The target was an LppP/LprE family lipoprotein from Rothia, and the sequence used may be only one domain of it. The site posed a mixed chemical problem. Its strands presented a nonpolar patch (I24, M26, L40, F42, F47), while the surrounding loops offered polar groups, exposed backbone and a few charges (N13, Y15, K29, N30, G45, E46, Q53). A binder had to cover the first without leaving the second unsatisfied.

Target sequence: MPENIPTKNPELNTYDPCAEFSWITMDLKNGTGSSPAHLLFFSHGEFIGVAEQKPFGKFVPHRLSPTSVEVRYVYPKADECNACATGQAISVYTFDPQTRQVSRTGELPPVN

The binder was a 65-residue minibinder. In the starting design, L15, L18, I40 and F54 covered M26, F42 lay on L40, and I50 and V52 met F47. F61 and L62 sat against L28, and N22, P23 and N24 faced the loops at T7, N13 and Y15.

Starting design: ESRLERVLRRLRRALRHLARNNPNVRRARAFAASPDVVEIVFDFRDGRRIPVRFPVENLAFLAED

Structure prediction before any mutation:
């Protein structure tokens, strides 16, 4: 049984039961280029929360440390179509092992 | 097809794709735990079974076209 089968997009799904902080991207309308998704956070295999209650479309997570991830959200600005989206909002999610909570700093896409 | 049934159908499709793209996930199943709550159970390759619950309203966008 292979222990480390690579994922297609390794930064989208980093679940690791040995990790203090990892995540799974739950892409909810797979098969479209702008699918909404949820980012699910885990610590030592235990689910500890979602990044945002509202699913945002395109986003790119990038691990910053064993307990933090930078998430770059891409969104259409006013007068842009989804394919031409240039809006970006950068958030950093940080896991606190003592409280076992995730906090966010930075910006989110505008809410419709 | 009801709105909840459409949400579940589309969610299950997304979860099959998630499991295909994440080898640490053996499968993920979804069901209505109540009329207002959807539960997703992740079965991980290491044997862990983790329930995750969402209010239906937080998944309601799945019923939209």
């Amino acid at each position: 049984m292979p222990e480390n089968i690579p994922t297609k997009n390794p930064e989208l799904n980093t679940y690791d039961p040995c990790a203090e902080f990892s995540w799974i991207t739950m892409d909810l309308k797979n098969g479209t280029g702008s699918s909404p998704a949820h980012l699910l956070f885990f610590s030592h295999g235990e689910f500890i929360g979602v990044a945002e209650q509202k699913p945002f479309g395109k986003f790119v997570p990038h691990r910053l440390s064993p307990t933090s991830v930078e998430v770059r959200y891409v969104y259409p600005k006013a007068d842009e179509c989804n394919a031409c989206a240039t809006g970006q909002a950068i958030s950093v999610y940080t896991f606190d092992p003592q409280t076992r909570q995730v906090s966010r700093t930075g910006e989110l896409p505008p809410v419709n | 097809e009801s709105r909840l049934e459409r949400v579940l159908r589309r969610l299950r499709r997304a979860l099959r794709h998630l499991a295909r793209n994440n080898p640490n996930v053996r499968r993920a199943r979804a069901f209505a735990a109540s009329p207002d709550v959807v539960e997703i159970v992740f079965d991980f390759r290491d044997g862990r079974r983790i329930p995750v619950r969402f209010p239906v309203e937080n998944l309601a966008f799945l019923a939209e076209d």

Nothing here was measured: the structures are models, and each change in binding is a structure prediction model's judgment of that variant's interface.

Step 1: L59H and E64Y

Both mutations lay at the C-terminal end of the binder. L59, on helix 2, only grazed the target's L28 and H38. E64, in the tail, made a hydrogen bond to K29 through its own backbone. The pair was disfavored by the calculation, and the starting design remained the current lead. The variant's pose was too uncertain for new contacts to be read. Histidine is more polar than leucine, which may have suited the surroundings of L28 less well.

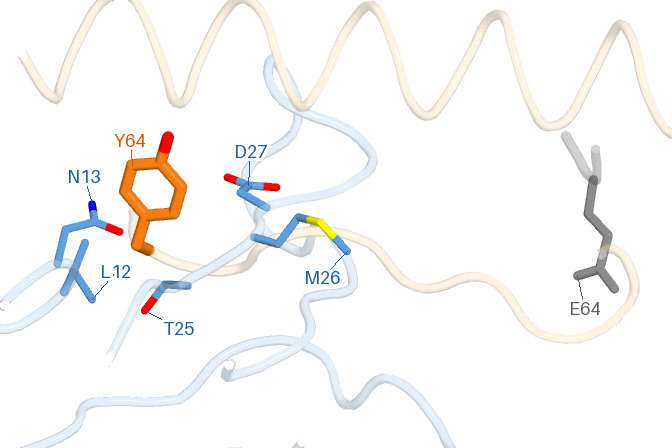
Close-up of E64Y, the variant laid onto the earlier design's pose, with the old side chain in gray, the new one in orange and target residues L12, N13, T25, M26 and D27 in blue. Only one of the repeated predictions is pictured each time, with dashes for its possible hydrogen bonds; the text follows the consensus of the predictions, so the two can differ.

Step 2: A14N, N22E and F61R

A14, on helix 1, sat against L28. N22, in the loop after that helix, touched N13, and F61, on helix 2, covered L28, P36 and P55. Together the three mutations were strongly favored by the calculation and became the current lead. N14's side chain hydrogen-bonded to the backbone of D27 and K29, and E22 hydrogen-bonded to T7. R61 lay on P36, and its backbone hydrogen-bonded to N30. N24 lost its bond to the backbone of Y15. The gain may reflect polar groups better matched to the rim, though the mutations cannot be ranked among themselves.

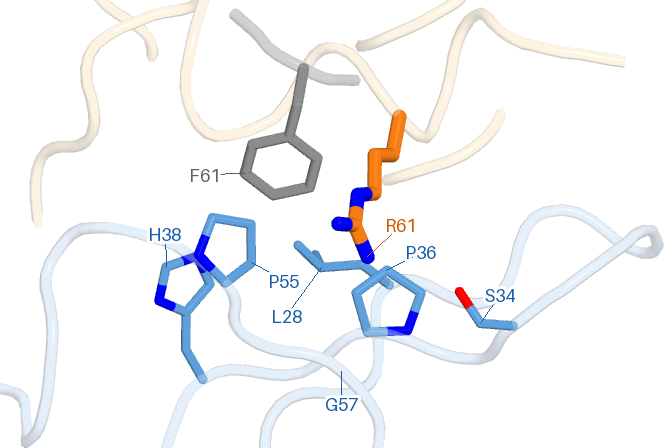
Close-up of F61R with target residues L28, S34, P36, H38, P55 and G57.

Step 3: N14E, L18E and F54M

N14 held the backbone of D27 and K29. L18, also on helix 1, lay on I24 and M26, and F54, on strand 3, covered M26, H38 and V50. This variant was predicted to bind much more weakly, so the current lead stayed. No reliable pose emerged to show new contacts. L18E would have put a negative charge against nonpolar I24 and M26, a plausible part of the loss.

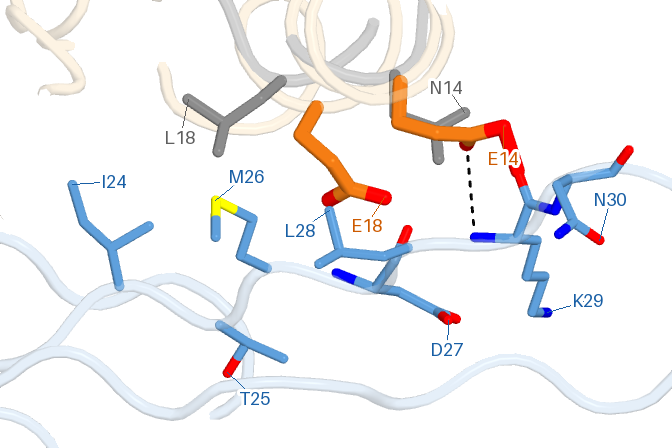
Close-up of N14E and L18E with target residues I24, T25, M26, D27, L28, K29 and N30.

Step 4: E22N and N24H

Both mutations fell in the loop after helix 1. E22 hydrogen-bonded to T7. N24 hydrogen-bonded to N4 and to the backbone of I5, and also packed against I5 and Y15. The calculation strongly disfavored the pair, which was not carried forward. N22 turned to N13, with a hydrogen bond and packing, while H24 kept to Y15, bonding to its backbone. The contacts with T7, N4 and I5 were gone, which may explain the drop, but the two mutations were not separated.

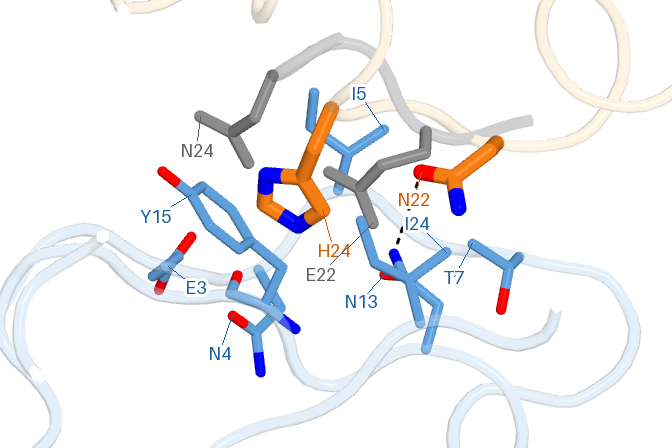
Close-up of N24H and E22N with target residues E3, N4, I5, T7, N13, Y15 and I24.

Step 5: V52I

V52, on strand 3, packed against F47. This single mutation was predicted to bind more tightly and became the current lead. I52 still met F47. Elsewhere, N24 regained a hydrogen bond to the backbone of Y15 and F54 reached L40, while I50 lost its contact with F47. Isoleucine is slightly larger than valine and equally nonpolar, so a fuller fit against F47 is a reasonable inference.

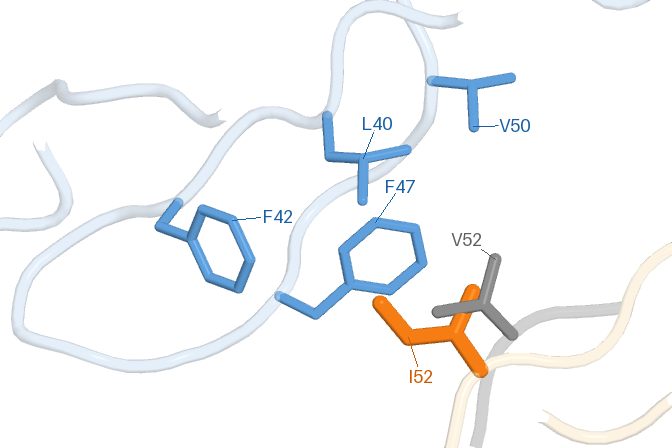
Close-up of V52I with target residues L40, F42, F47 and V50.

Step 6: N24H and I40V

N24 hydrogen-bonded to the backbone of Y15 and packed on its side chain. I40, on strand 2, lay against M26. The pair was favored by the calculation and carried forward. H24 packed on Y15 and P17 without the hydrogen bond, and V40 merely skimmed M26, while L11 now covered that methionine. F54 lost V50. The ring of histidine may suit Y15 and P17, but the gain belongs to the pair.

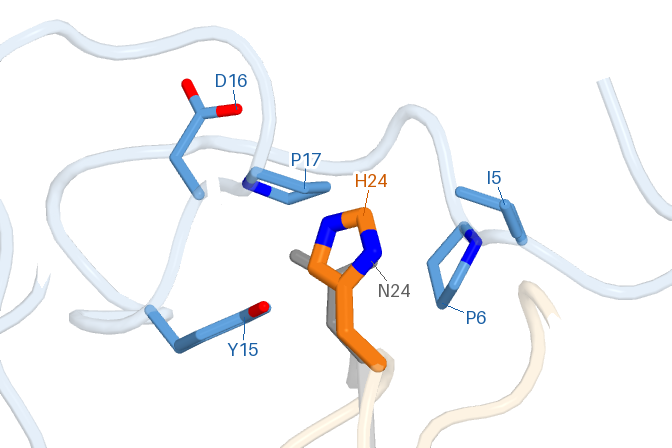
Close-up of N24H with target residues I5, P6, Y15, D16 and P17.

Step 7: I52L, F54M and L62A

All three residues were nonpolar: I52 met F47, F54 covered M26, H38 and L40, and L62, on helix 2, packed against L28. The triple variant was predicted to bind far more weakly, leaving the current lead in place. Its new contacts could not be assigned with confidence. Alanine is much smaller than leucine, so L62A probably gave up cover over L28, but the share of each mutation is unknown.

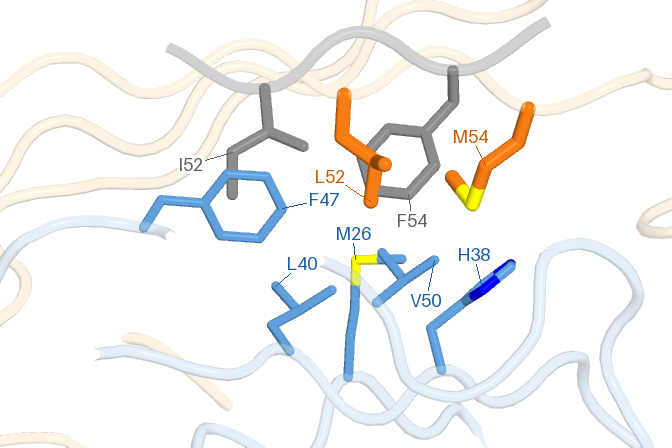
Close-up of F54M and I52L with target residues M26, H38, L40, F47 and V50.

Step 8: D46L and L59Y

D46, in the loop between strands 2 and 3, came only marginally near P17, and L59 packed against L28. Strong disfavor followed from the calculation, and neither mutation was kept. L46 settled on P17, whereas Y59 left L28 for P36. R10 lost N30, L11 lost M26, and F54 exchanged L40 for V50. F42 gained M26, and R48 a hydrogen bond to the backbone of G45. Tyrosine's larger, more polar side chain may have fitted poorly beside L28.

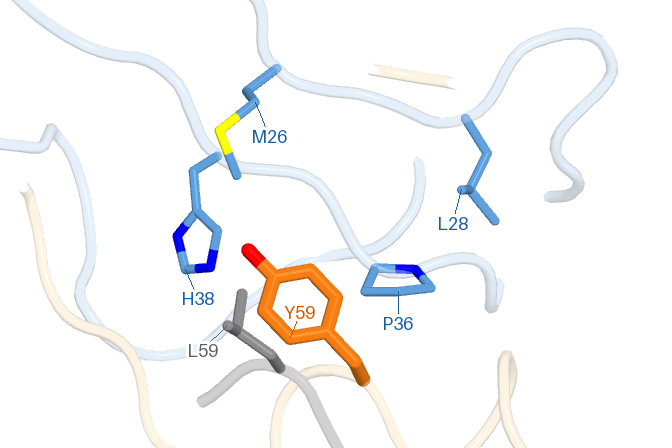
Close-up of L59Y with target residues M26, L28, P36 and H38.

Step 9: R10M, L11R and I50Y

On helix 1, R10 packed on N30 and L11 on M26. On strand 3, I50 touched F42 and F47. The combination was predicted to bind much more weakly, and the current lead was unchanged. M10 moved onto L28, R11 hydrogen-bonded to the backbone of P36, and Y50 hydrogen-bonded to the backbone of G45 while packing on G45, E46 and F47. Contacts were lost from F54 to L40, N58 to H38 and L59 to L28. L11R replaced a nonpolar group over M26 with a charged one, a likely cost.

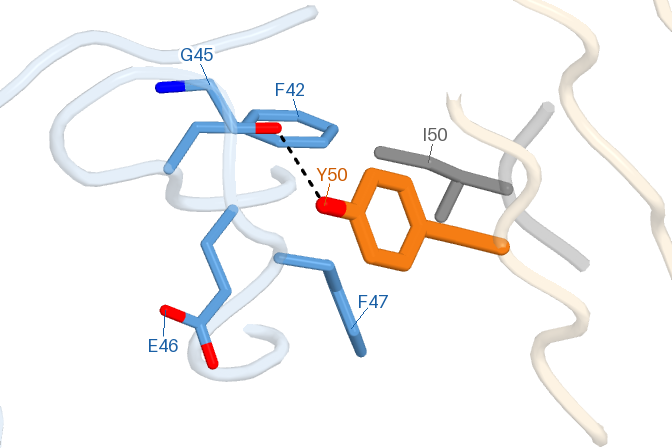
Close-up of I50Y with target residues F42, G45, E46 and F47.

Step 10: L18V

L18 packed on I24 and M26. Tested alone, its mutation to valine was strongly disfavored by the calculation, and leucine was retained. V18 still met M26 but no longer I24, although E22 and F42 now touched I24. R10 lost N30 and L11 lost M26. Valine's shorter side chain probably covered the patch less fully.

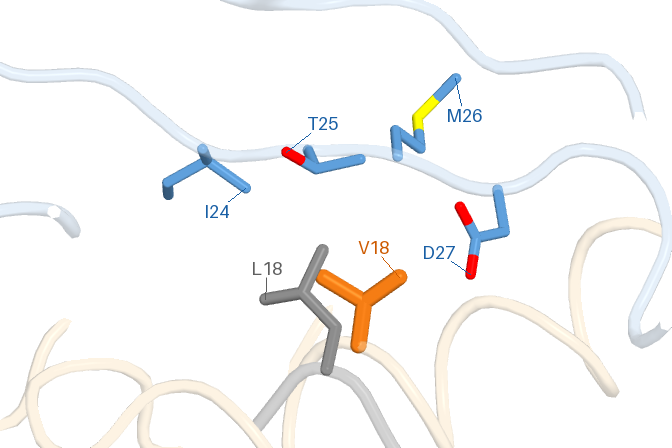
Close-up of L18V with target residues I24, T25, M26 and D27.

Step 11: I50F

I50 packed on F42 and F47. This single mutation, too, was predicted to bind much more weakly, so isoleucine stayed in the current lead. F50 lay on G45, E46 and F47 but lost F42, and F54 lost L40. The bulkier aromatic ring may have been too large for this place.

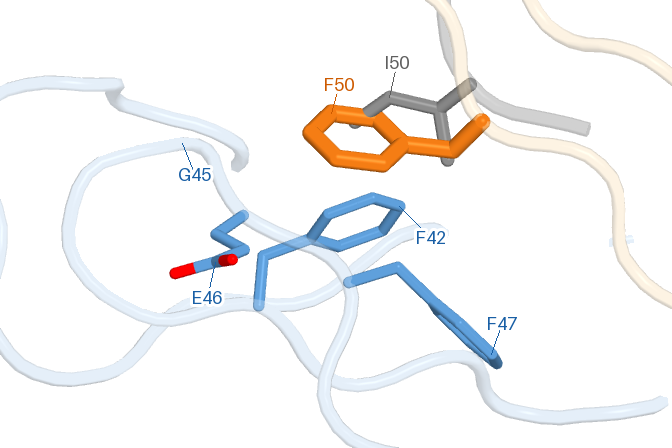
Close-up of I50F with target residues F42, G45, E46 and F47.

Step 12: P23K and F31R

P23, in the loop after helix 1, packed on N13. F31, on strand 1, had no lasting contact with the target. The pair was predicted to bind more tightly and became the current lead. K23 kept N13 and added a hydrogen bond to it through its own backbone, while R31 still made no steady contact. N21 reached L12, E22 hydrogen-bonded to the backbone of T14, and F42 touched I24; L59 lost L28. The contacts suggest a better-engaged loop, but they do not show what F31R contributed.

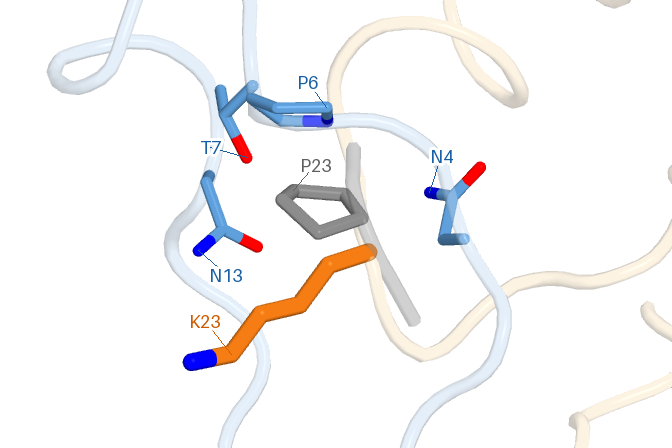
Close-up of P23K with target residues N4, P6, T7 and N13.

Step 13: R48N and F54N

Both residues sat on strand 3. R48 formed a salt bridge with E46, hydrogen-bonded to Y15 and packed on G45. F54 covered M26, H38 and L40. The pair was strongly disfavored by the calculation and dropped. The binder shifted in the model. N48 hydrogen-bonded to the backbone of G45 and F47, and N54 to H38, but the salt bridge and F54's nonpolar cover disappeared. Neutral asparagine cannot replace arginine's charge opposite E46, which probably contributed.

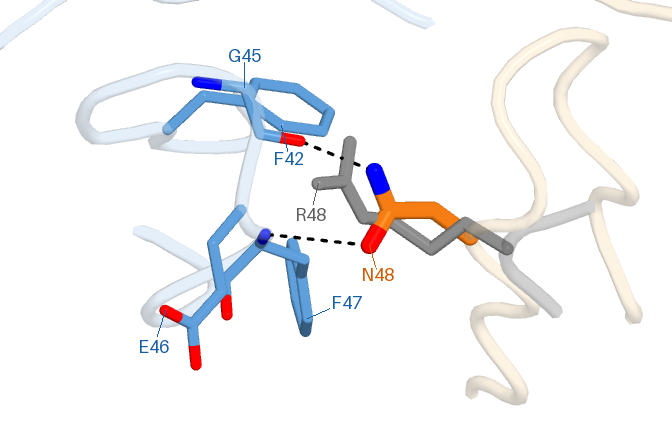
Close-up of R48N, the old binder laid onto the new pose, with target residues F42, G45, E46 and F47.

Step 14: F42D and L62F

F42, on strand 2, packed on I24 and L40, and L62 on L28. The variant was predicted to bind far more weakly, and the current lead held. Its pose was too doubtful to describe new contacts. Aspartate would have brought a negative charge to a nonpolar patch, a likely problem, though the effect of L62F remains unseparated.

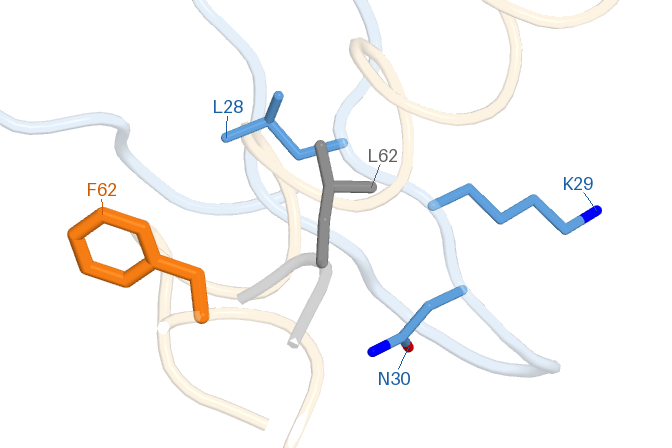
Close-up of L62F, the variant laid onto the earlier design's pose, with target residues L28, K29 and N30.

Step 15: R10H and N58T

R10 packed on N30. N58, at helix 2, hydrogen-bonded to H38 through its backbone and to the backbone of Q53 through its side chain. Strongly disfavored by the calculation, the pair was set aside. H10 found no steady partner, and T58 packed on H38 and P55 without either hydrogen bond. R61 also lost its bonds to N30 and to the backbone of S34. The loss of polar contacts may account for the result.

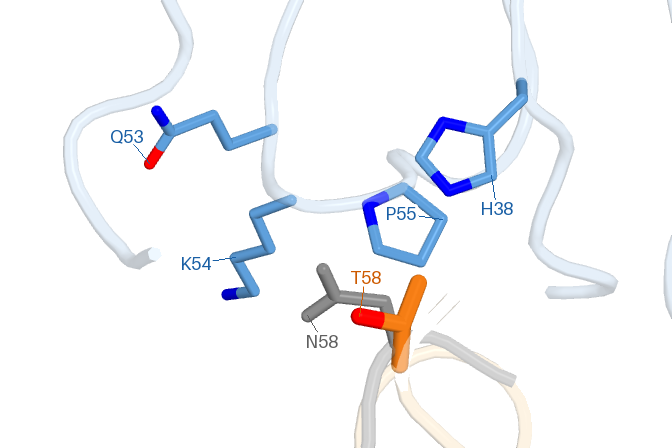
Close-up of N58T with target residues H38, Q53, K54 and P55.

Step 16: N14Y, H24N and E64A

N14 hydrogen-bonded to the backbone of D27 and K29, H24 packed on Y15 and P17, and E64's backbone hydrogen-bonded to N30. The calculation predicted much weaker binding, and all three original residues stayed. Y14 hydrogen-bonded to the backbone of T25 and D27 and packed on M26, D27 and L28. N24 kept Y15 and P17 and bonded to the backbone of Y15, but A64 made no steady contact. R10, L15 and L18 lost contacts, perhaps because the larger tyrosine displaced its neighbors.

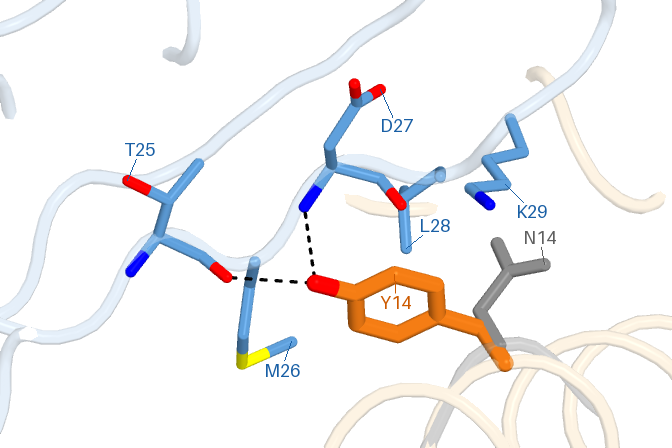
Close-up of N14Y with target residues T25, M26, D27, L28 and K29.

Step 17: F42Y

F42 packed on I24 and L40. The mutation, made alone, was strongly disfavored by the calculation, and phenylalanine remained. Y42 kept L40 but lost I24. R10 gained a hydrogen bond to N30 and L59 returned to L28, yet L18 lost M26, N21 lost L12 and R48 lost its salt bridge with E46. Tyrosine's added polar hydroxyl may have been unwelcome in this nonpolar patch.

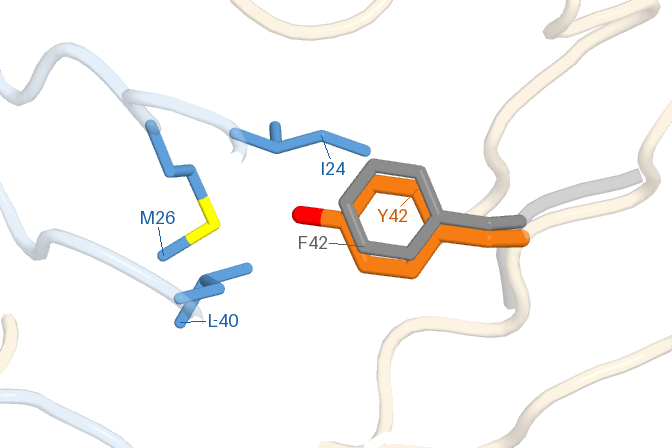
Close-up of F42Y with target residues I24, M26 and L40.

Step 18: E22D and L59I

E22 packed on N13 and hydrogen-bonded to T14 and to the backbone of T14 and Y15. L59 lightly touched M26, L28 and H38. The pair was predicted to bind much more weakly and was not adopted. The modelled pose shifted: D22 kept only N13, while I59 packed on L28. R10, L18 and N21 each lost a contact. Aspartate keeps the charge of glutamate but is shorter, which may explain the lost hydrogen bonds.

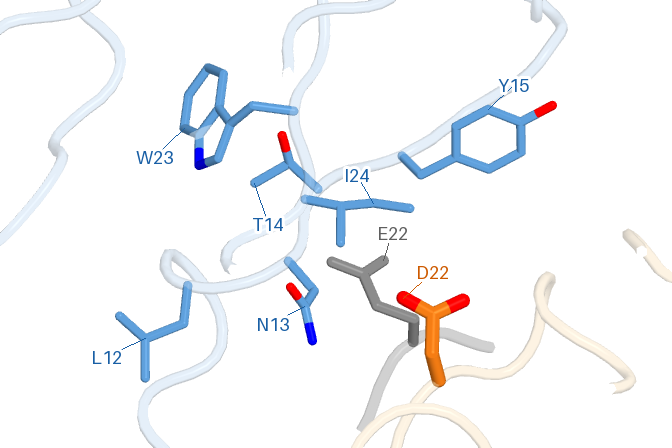
Close-up of E22D with target residues L12, N13, T14, Y15, W23 and I24.

The best design overall was the lead set at step 12. It carried A14N, N22E, P23K, N24H, F31R, I40V, V52I and F61R, and was predicted to bind far more tightly than the starting design.

Final design: ESRLERVLRRLRRNLRHLARNEKHVRRARARAASPDVVEVVFDFRDGRRIPIRFPVENLARLAED

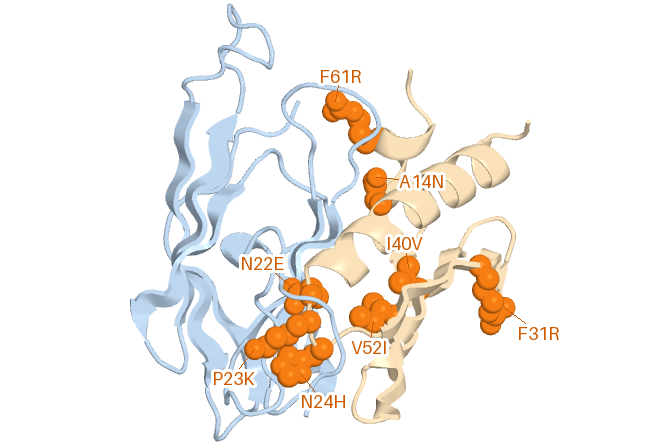
The whole final complex, with the target in pale blue, the binder in pale orange and the side chains that differ from the start shown as orange spheres.

What this target wants from a binder

The predictions favored a nonpolar center with a polar rim. The clearest evidence came from single mutations: leucine at 18 over I24 and M26, phenylalanine at 42 over I24 and L40, and isoleucine at 50 beside F42 and F47 each outperformed the alternative tested alone. At 52, isoleucine was favored over valine against F47. Phenylalanine at 54 and leucine at 11 and 62 also appeared to suit the center, but their replacements were tested only in combinations.

Around the rim, the predictions favored asparagine at 14 for the backbone of D27 and K29, glutamate at 22 for the loop at N13 to Y15, and arginine at 61 near N30, S34 and P36. Lysine at 23 and histidine at 24 also belonged to favored combinations. Arginine at 10 and 48 and asparagine at 58 looked worth keeping, with the same caution about grouped mutations.

The predictions advised against charge or added polarity in the center, and against assuming that a larger ring or an extra hydrogen bond will help: I50F and N14Y gained contacts in places, yet their variants were predicted to bind much more weakly.